# Designing an antibody against Vibrio vulnificus Crl

This site on the sigma factor-binding protein Crl of Vibrio vulnificus posed a problem of mixed chemistry. A charged loop lay beside strands carrying aromatic, aliphatic and acidic side chains. A binder had to cover the nonpolar surface without stripping water from charges that it could not pair.

The target sequence was: MSEVTNNPTHNRLLAKLRAMGPYLRDPQSKEGLYYFDCLSVCIDDRKSPELREFWGWWMELEATEGGFTANYHIGKYDVEGNWLDLAIPKNALEEVNKTQNCFHLKLVKTLEENFQLSVAYHEQSVEFV

The starting antibody Fv was: VH: QVQLVQSGAEVKKPGASVKVSCKAFGYNFTVKYMHWVRQAPGQGLEWVGWIFPLWGATKYAQKFQGRVTMTRDTSISTAYMELSRLRSDDTAVYYCAREERTFRYALLDVWGQGTMVTVSS VL: DIQMTQSPSSVSASVGDRVTIACRASQDISNFLNWYQQRPGKAPQLLIYAADTLESGVPSRFSGSGSGTDFTLTINSLQPEDFATYYCQQSYGDTWTFGGGTKLEIK

Modelled complex:
């Protein structure tokens, strides 16, 4: 029964989502909306860690009746952690897609097995190739 | 077009309760957070809390915890805010406002017209 | 709760002037800072989100800047319709807070 009105499943849901890896961003998440990101490929790993930028993705997981929709975006994170909606070069795109697909499969499994909730792509989600 | 229409003005005595309604039009009410913000006469804006209509989940500002209850009726796309044990300093215009998100940034893009609640002896 | 302090509380200015309004957060809120305009007798309207991004339809004479704890709203070449009260608001925390407001009055 995933339609609990005062969120007796919220803490269980958070615990399972956190257990998937270092992707969930708690400060940007709240009951019904869960934010994830991944810094998939370092742009220049010769720089000091605090000066590095990354190609990656972020995703908003939005509650719907009977499950969730996942809305993915790919692009760049700068040194300040700000998102830039830039095209990812070919040599990084494969790894960004790989990390996204790996995460998505885990997400679907986690939600279906623990909560009997489905996941669909949002119509505006960036796909995957 | 997206619109929020609130219930009319209320006059209450101290110690009573008030329940303000906010009816949503032009979007899927159940999947967007609804916030409540109040403004005492001549004063600034004060955040009261939010409700997520699909799940009925709520979050309230600490100041209102224990006195405010936010509910909704998804069949008529209406959110409610009830404030109990009213005091004269609860006199204010109460607004509902829809949360919109761009990337990870949340903002209040559509506001109701406001409901004046007057608490006087 | 994250405290938001605005200054000044009011300012008098003339049409064509440049006005700067400050907002300070009690802790680092990154760029999770919104600005709203409220004209007398009206509901607030969103002007700026993410500290520096103008909402659709907002004139380019408005600009925002800042990150962390210190933020600024700037209005270049004031127009008659800009005389209103301006509020900053943080969306970083579990609970939201508004600044105290800055009333911009015609001189």
């Amino acid at each position: 029964m995933s339609e609990v009105t005062n969120n007796p499943t919220h803490n269980r849901l958070l615990a399972k989502l956190r257990a998937m890896g270092p992707y969930l961003r708690d400060p940007q998440s709240k009951e019904g909306l869960y934010y994830f990101d991944c810094l998939s490929v370092c742009i220049d790993d010769r720089k000091s860690p605090e000066l590095r930028e990354f190609w990656g993705w972020w995703m908003e997981l939005e509650a719907t009746e009977g499950g969730f929709t996942a809305n993915y975006h790919i692009g760049k994170y700068d040194v300040e952690g700000n998102w830039l909606d830039l095209a990812i070069p070919k040599n990084a795109l494969e790894e960004v897609n790989k990390t996204q697909n790996c995460f998505h499969l885990k997400l679907v499994k986690t939600l279906e097995e623990n909560f009997q909730l489905s996941v669909a792509y949002h119509e505006q989600s960036v796909e995957f190739v | 077009q997206v619109q929020l229409v609130q219930s009319g003005a209320e006059v209450k005595k101290p110690g009573a309760s008030v329940k303000v309604s906010c009816k949503a039009f032009g979007y899927n009410f159940t999947v967007k957070y609804m916030h409540w913000v109040r403004q005492a006469p001549g004063q600034g804006l004060e955040w009261v809390g939010w409700i997520f209509p699909l799940w009925g989940a709520t979050k309230y500002a600490q100041k209102f915890q224990g006195r405010v209850t936010m509910t909704r009726d998804t069949s008529i796309s209406t959110a409610y805010m009830e404030l109990s044990r009213l005091r004269s300093d609860d006199t204010a215009v109460y607004y509902c406002a829809r949360e919109e998100r761009t990337f990870r940034y949340a903002l209040l893009d559509v506001w109701g017209q406001g409901t004046m609640v007057t608490v006087s002896s | 709760d994250i405290q938001m302090t605005q200054s000044p509380s009011s300012v008098s200015a003339s049409v064509g002037d440049r006005v700067t309004i400050a907002c300070r957060a009690s802790q680092d809120i990154s760029n999770f800072l919104n600005w709203y305009q409220q004209r007398p007798g009206k509901a607030p309207q969103l002007l700026i989100y993410a500290a520096d991004t103008l909402e659709s339809g907002v004139p380019s004479r408005f600009s925002g800047s800042g990150s962390g704890t210190d933020f600024t709203l700037t209005i270049n070449s004031l127009q008659p319709e800009d005389f209103a009260t301006y509020y900053c608001q943080q969306s970083y925390g579990d609970t939201w807070t508004f600044g105290g407001g800055t009333k911009l009055e015609i001189k």

All structures and effects on binding described here were computed predictions, best read as informed guesses rather than measurements. Antibody residues carry HC or LC, for heavy or light chain, and are numbered sequentially along each chain. Each mutant was made from the incumbent, the best design up to that point, and its changes were carried forward only if it took the incumbent's place.

## HC Y33H, HC F52L and HC F103G

HC Y33, in CDR-H1, lay against Crl K30 and L33 and hydrogen bonded to the target backbone. HC F52, in CDR-H2, covered Crl G32 and A63, while HC F103, in CDR-H3, met Crl W58. Relative to the incumbent, the changes made a predicted equivalent binder, and the starting design stayed.

The histidine kept Crl K30 and the bond to the E31 backbone, but the leucine and glycine only grazed the target. New contacts elsewhere, including some near Crl's N-terminus, may have offset the lost packing.

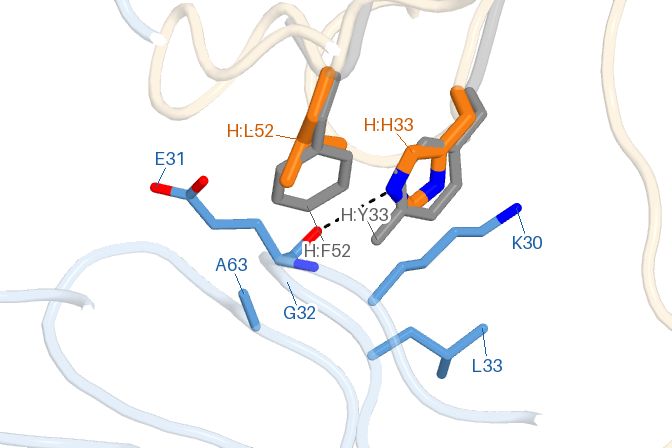
HC Y33H and HC F52L beside Crl K30 to L33 and A63, with old side chains gray, new ones orange and target residues blue. Dashes in these pictures mark polar contacts in a single prediction; the text goes by what most predictions agree on, which may be fewer bonds.

## HC E99Y, HC F103P and LC F32Y

HC E99, in CDR-H3, formed a salt bridge with Crl K30. HC F103 rested on Crl W58, and LC F32, in CDR-L1, on Crl Q28. With these changes, the binder was predicted to grip far worse.

The mutant could not be placed reliably on the target. Removing the lysine's charge partner was a plausible cause, although proline could also have distorted CDR-H3.

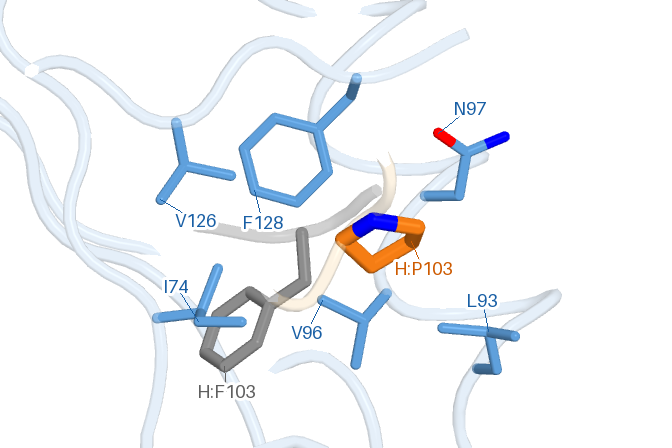
HC F103P, with the old binder laid onto the new pose, near Crl I74, L93, V96 and F128.

## HC A57S, HC Y105K, LC S91G and LC G93D

HC A57, in CDR-H2, touched Crl E31, whereas the other three residues, in CDR-H3 and CDR-L3, had no consistent partner. Under these changes, the modelled interface became neither stronger nor weaker.

The serine hydrogen bonded to Crl E31, but the binder shifted and HC W50 left Crl K30. Gains and losses seemed to cancel.

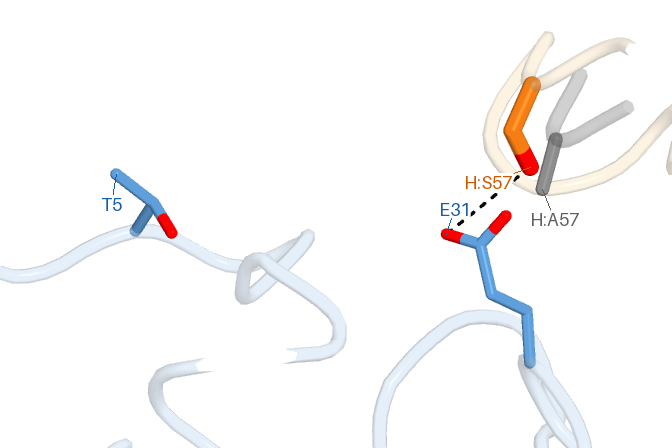
HC A57S with Crl T5 and E31.

## HC A57S, HC L107Y and LC S91G

Again only HC A57 had a partner, Crl E31, while HC L107 in CDR-H3 and LC S91 had none. With this set, the predicted hold on the target loosened greatly.

No trustworthy binding geometry emerged. Since the other two changes had just been tolerated, suspicion fell on HC L107Y, whose larger ring may have disturbed the loop's support.

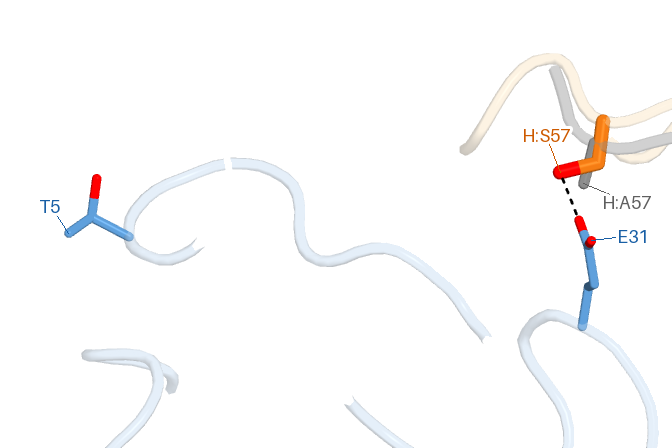
HC A57S beside Crl T5 and E31.

## HC F103N and LC S30R

HC F103 leaned on Crl W58, and LC S30, in CDR-L1, made no lasting contact. There was reason to expect that these changes made binding stronger, and the mutant became the incumbent.

The asparagine still met Crl W58, and the arginine brushed Crl Q28, G81 and N82. HC R101 gained a salt bridge to Crl E62 and no longer sat close to the positive Crl K30. Better charge pairing probably helped, though neither change could be credited alone.

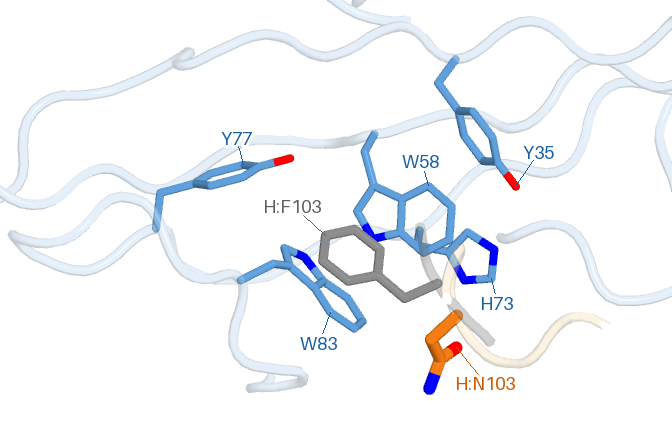
HC F103N among Crl Y35, W58, H73, Y77 and W83.

## HC A57S, HC N103F, LC R30S and LC D94S

This mutant reverted HC N103, which lay on Crl W58, and LC R30, near Crl G81. It also changed HC A57, against Crl E31, and the unengaged LC D94. Once these changes were in the sequence, predicted affinity was far lower.

The phenylalanine reached Crl Y35, W58 and W83, and HC S57 bonded to Crl E31. However, the binder shifted, losing packing at Crl K30, L33 and A63. Extra aromatic contact apparently could not repay that loss.

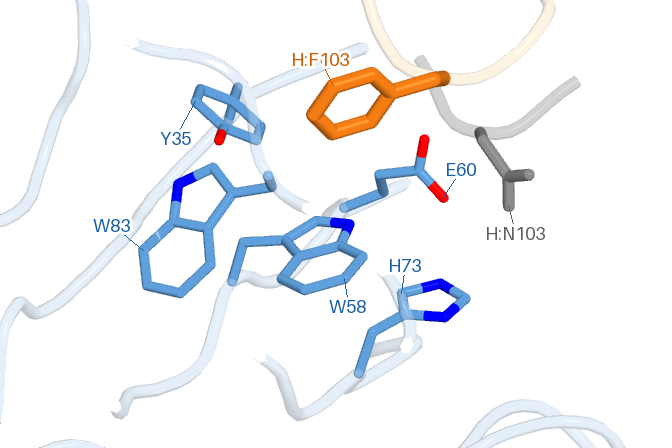
HC N103F among Crl Y35, W58, E60, H73 and W83.

## HC R104G and LC W96L

HC R104, in CDR-H3, lay across Crl Y35 and W58, while LC W96, in CDR-L3, had no regular contact. Relative to the incumbent, the mutant was computed to be an equivalent binder and was not kept.

Glycine left only glancing contacts, and the heavy chain picked up others at Crl's N-terminus. The arginine's packing therefore looked dispensable.

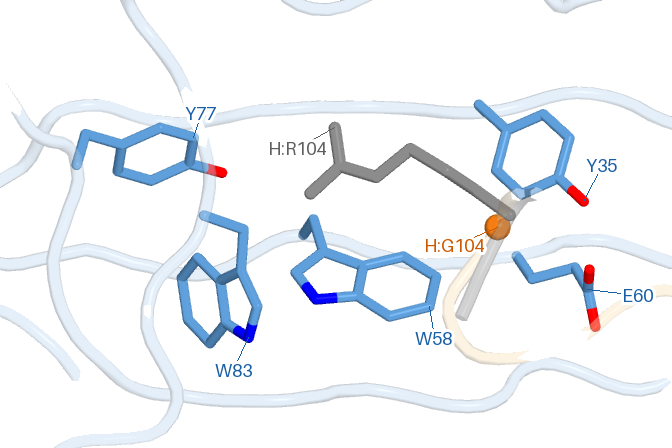
HC R104G with Crl Y35, W58, E60, Y77 and W83.

## HC Y33F and HC F52L

HC Y33 pressed on Crl K30 and L33 and bonded to the E31 backbone, and HC F52 covered Crl G32 and A63. With both changed, the binder was expected to grip about the same, so the incumbent stayed.

HC F33 lost the hydrogen bond but preserved the packing, suggesting that the hydroxyl added little. The leucine made only light contact, while LC R30 gained a bond to the backbone of Crl G81.

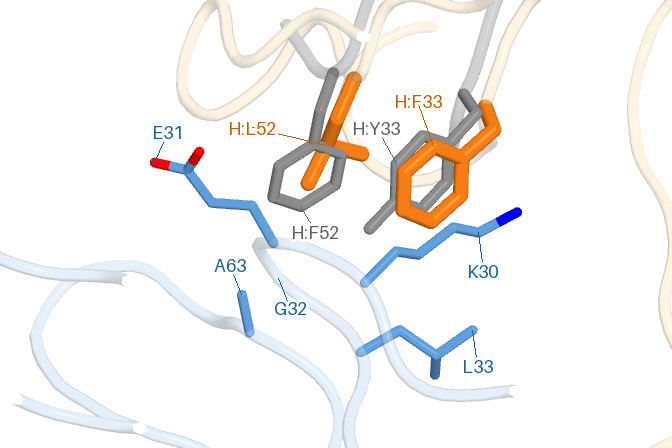
HC Y33F and HC F52L beside Crl K30 to L33 and A63.

## HC Y33F, HC R104G, LC G93T and LC D94P

HC Y33 engaged Crl K30, E31 and L33, and HC R104 covered Crl Y35 and W58. Neither CDR-L3 residue had a steady partner. Under these changes, the predicted interface became stronger, and all four passed into a new incumbent.

HC F33 and LC P94 both lay against Crl K30, while HC G104 made only faint contact. LC T93 skimmed Crl P27, and the backbone of LC Y92 bonded to Crl Q28. Both heavy-chain changes had appeared in neutral mutants, which pointed toward the light-chain pair. Proline restricts backbone motion and may have held CDR-L3 in a useful shape.

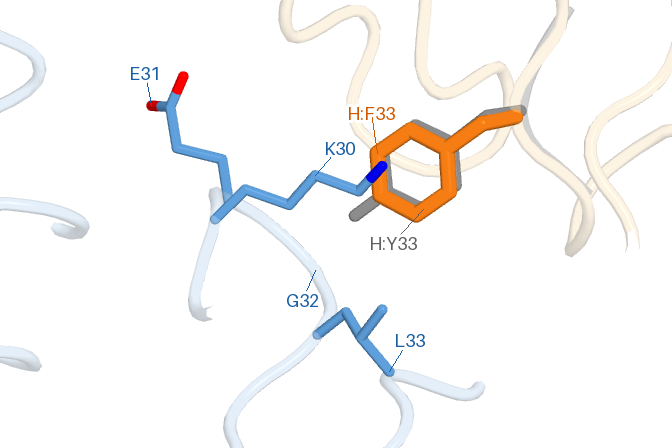
HC Y33F against Crl K30, E31, G32 and L33.

## LC N31K, LC D52S and LC E55Q

LC N31, in CDR-L1, grazed Crl N82, and the two acidic CDR-L2 residues lay outside the interface. With these changes, the modelled hold was essentially unchanged, and none was retained.

The lysine likewise only grazed Crl N82, and the other two stayed unengaged. Making the periphery more positive seemed to offer little without a specific partner.

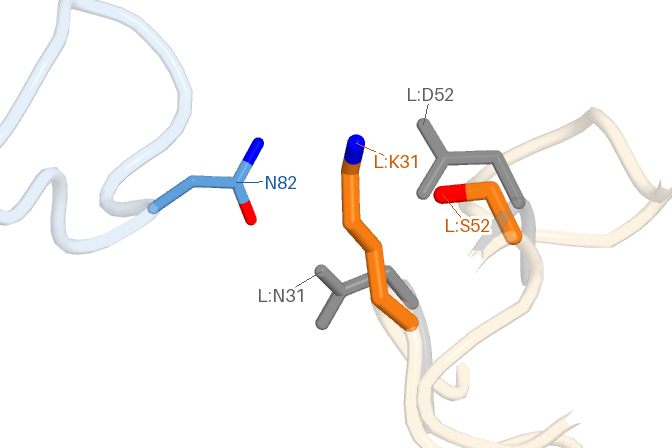
LC N31K and LC D52S with Crl N82.

## HC W55F, HC G104R, LC Y92D and LC P94S

HC W55, in CDR-H2, spanned Crl L13, E31, G32, Y34, A63 and F68, and HC G104 sat near Crl W58. LC Y92 engaged Crl P27 and Q28, and LC P94 met Crl K30. There was reason to expect far weaker binding from this mutant.

The smaller ring lost Crl L13, Y34 and F68, and the aspartate scarcely reached its neighbours, although the serine still met Crl K30. The arginine regained aromatic packing but approached the positive Crl R25. Lost nonpolar contact and charge repulsion probably both contributed.

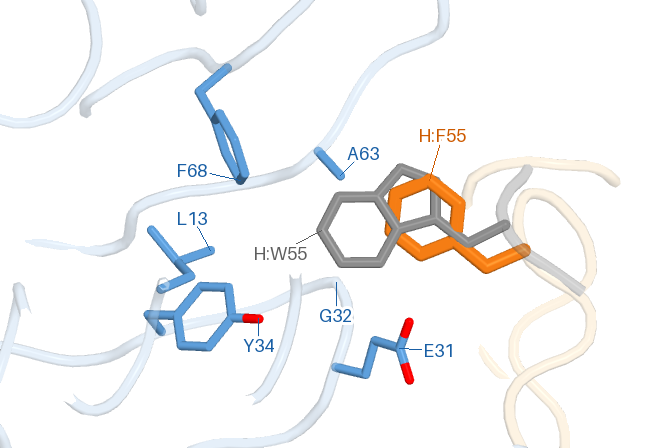
HC W55F among Crl L13, E31, G32, Y34, A63 and F68.

## HC N28T, HC F52L and LC T53S

HC F52 covered Crl G32 and A63, whereas HC N28 in CDR-H1 and LC T53 in CDR-L2 had no partners. Once the changes were in the sequence, computed affinity was about unchanged.

The leucine made looser contact, and HC W55 lost Crl Y34. A smaller hydrophobic residue again seemed adequate at HC 52, without offering an advantage.

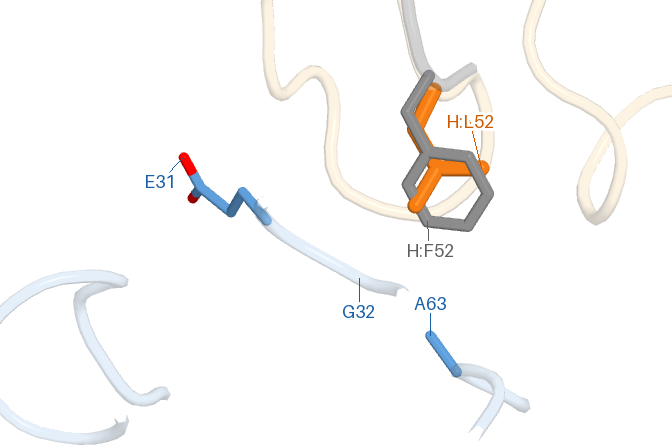
HC F52L beside Crl E31, G32 and A63.

## HC V31S and HC F52L

HC V31, in CDR-H1, lightly touched Crl A63, part of the surface under HC F52. Relative to the incumbent, these changes made another predicted equivalent binder, which was set aside.

The serine brushed Crl E62 and the leucine Crl E31 and G32. New contacts at Crl's N-terminus may have compensated, though chain ends are often too mobile to rely on.

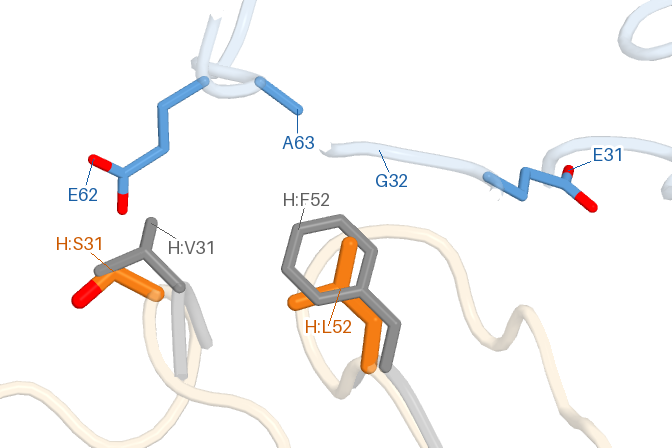
HC F52L and HC V31S with Crl E31, G32, E62 and A63.

## HC K32Y, HC F52L and LC D52S

Neither HC K32, in CDR-H1, nor LC D52 consistently met the target, while HC F52 rested on Crl G32 and A63. With these changes, the binder was predicted to grip worse.

The leucine kept Crl G32, the tyrosine found no partner, and LC R30 came near the like charge of Crl R25. The other two changes had been tolerated before, so HC K32Y was the likeliest cause, presumably acting indirectly.

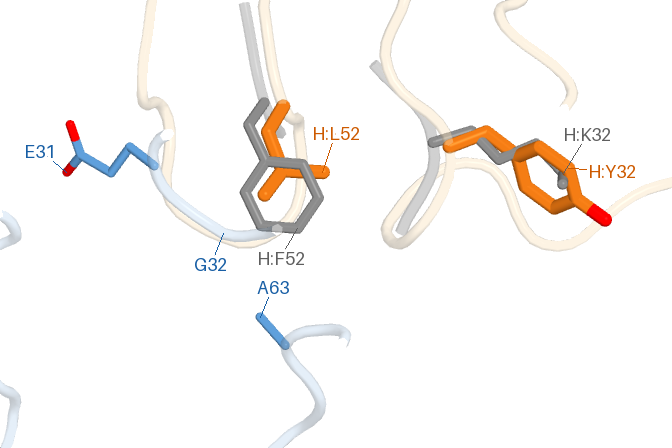
HC F52L and HC K32Y with Crl E31, G32 and A63.

## HC F33Y, HC E99L and LC Y92D

HC F33 lay on Crl K30, G32 and L33, and HC E99 paired with that same lysine. LC Y92 held Crl P27 and Q28. Under these changes, the predicted interface became far weaker.

The binder's position was too uncertain for contacts to be read. Both replacements of HC E99 had now accompanied large losses, consistent with a need for the salt bridge. Neither was isolated, however, and LC Y92D had also appeared in an earlier large loss.

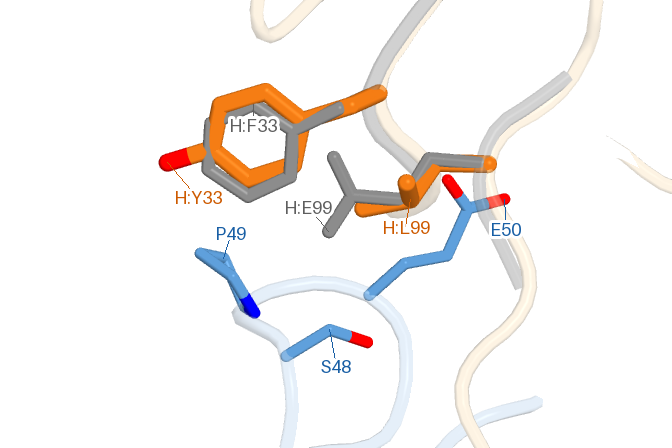
HC F33Y and HC E99L, with the old binder laid onto the new pose, near Crl S48, P49 and E50.

## HC N28T and LC W96L

Neither HC N28 nor LC W96 made a persistent contact with Crl. With both replaced, the expected hold was about the same, and the incumbent remained.

The new side chains also stayed out of the interface, which probably accounted for the lack of effect.

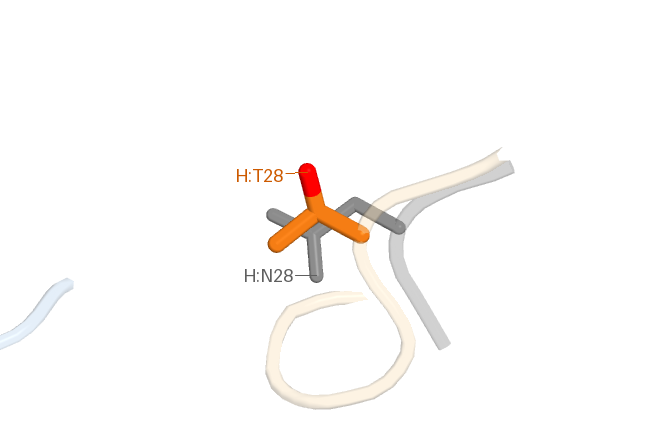
HC N28T, with no target residue close enough to be drawn.

## HC F33Y, HC G104R, LC R30S and LC P94A

HC F33 and LC P94 both touched Crl K30, HC G104 lay near Crl Y35 and W58, and LC R30 bonded to the backbone of Crl G81. Once these changes were in the sequence, predicted affinity was lower.

The tyrosine recovered its bond to the Crl E31 backbone, and the alanine still met Crl K30. The serine lost the bond to Crl G81, however, and the arginine again approached Crl R25. Those costs, perhaps with a more flexible CDR-L3, may have outweighed the gains.

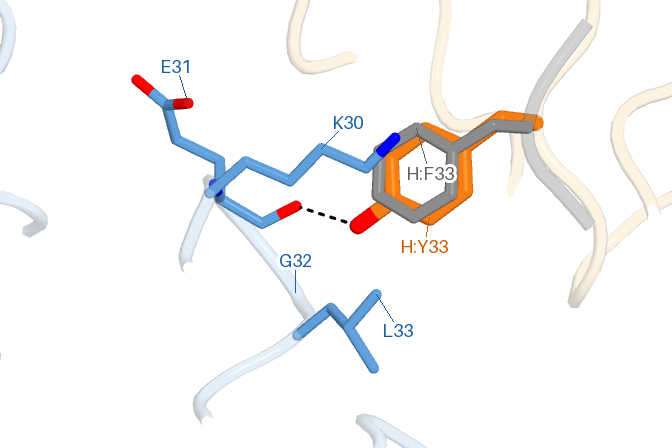
HC F33Y against Crl K30, E31, G32 and L33.

## HC N28T, HC V31S and LC N31K

HC N28 had no partner, HC V31 skimmed Crl A63, and LC N31 skimmed Crl N82. There was reason to expect slightly stronger binding, and this mutant became the incumbent.

The serine lightly touched Crl E62, while the threonine and lysine made no steady contact. Each change had appeared in a neutral mutant, and the contacts did not explain the small gain.

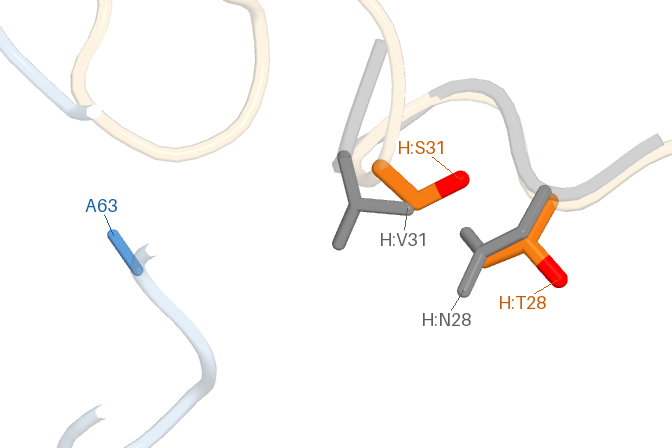
HC V31S and HC N28T with Crl A63.

## HC F33I, HC F52H, HC R101F and HC G104V

HC R101, in CDR-H3, lay on Crl L33 and formed salt bridges with Crl E60 and E62. The two phenylalanines covered Crl K30, G32, L33 and A63 between them, and HC G104 sat near Crl W58. Relative to the incumbent, these changes made a far poorer predicted binder.

No dependable arrangement of the complex was found. Leaving two glutamates facing a nonpolar ring was a likely cause, though the other changes could have contributed.

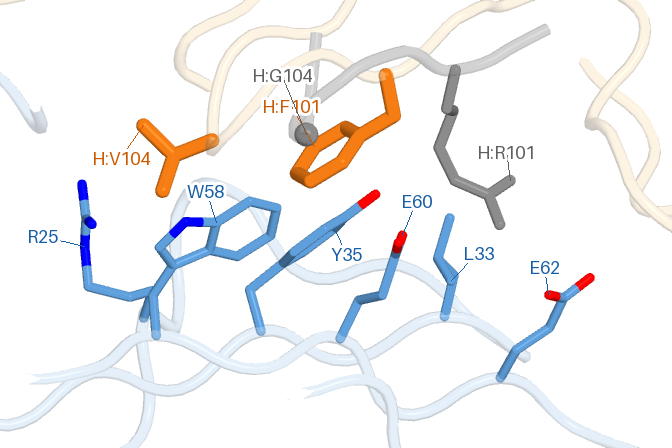
HC R101F and HC G104V among Crl R25, L33, Y35, W58, E60 and E62.

## The resulting design

The best design carried HC N28T, V31S, Y33F, F103N and R104G, together with LC S30R, N31K, G93T and D94P. It was predicted to bind far better than the starting antibody, and its interface was modelled with confidence.

Its sequence was: VH: QVQLVQSGAEVKKPGASVKVSCKAFGYTFTSKFMHWVRQAPGQGLEWVGWIFPLWGATKYAQKFQGRVTMTRDTSISTAYMELSRLRSDDTAVYYCAREERTNGYALLDVWGQGTMVTVSS VL: DIQMTQSPSSVSASVGDRVTIACRASQDIRKFLNWYQQRPGKAPQLLIYAADTLESGVPSRFSGSGSGTDFTLTINSLQPEDFATYYCQQSYTPTWTFGGGTKLEIK

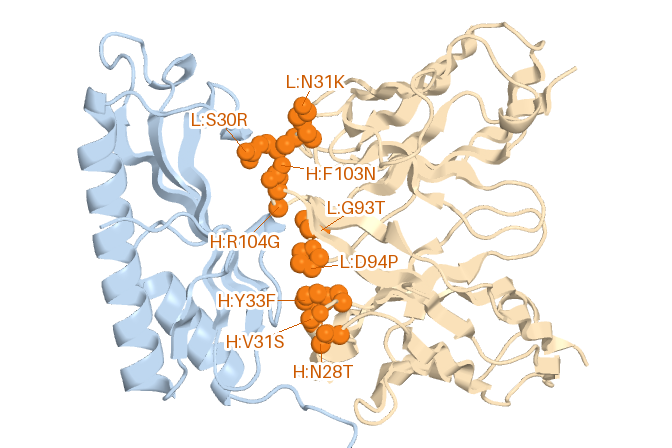
The whole final complex, with Crl pale blue, the binder pale orange and side chains that differ from the start as orange spheres.

## What Crl wanted from a binder

The predictions favored specific charge pairs surrounded by nonpolar packing. An acid at HC 99 paired with Crl K30, while HC F33, HC W50 and LC P94 lay against that lysine. An arginine at HC 101 answered Crl E60 and E62, and a tryptophan at HC 55 covered the patch around Crl Y34, A63 and F68. HC 33 accepted several aromatic rings, and HC 52 usually tolerated leucine.

On the light chain, the favored designs had arginine at LC 30 to reach Crl G81 and N82, tyrosine at LC 92 against Crl P27 and Q28, and proline at LC 94. Small residues sufficed at HC 103 and HC 104, despite the aromatic surface opposite them.

The predictions argued against removing the charges at HC 99 or HC 101, shrinking HC W55, putting an acid at LC 92, or bringing an arginine close to Crl R25. Tyrosine at HC 32 or HC 107 also looked risky. Because every mutant combined several changes, each of these preferences remained an inference.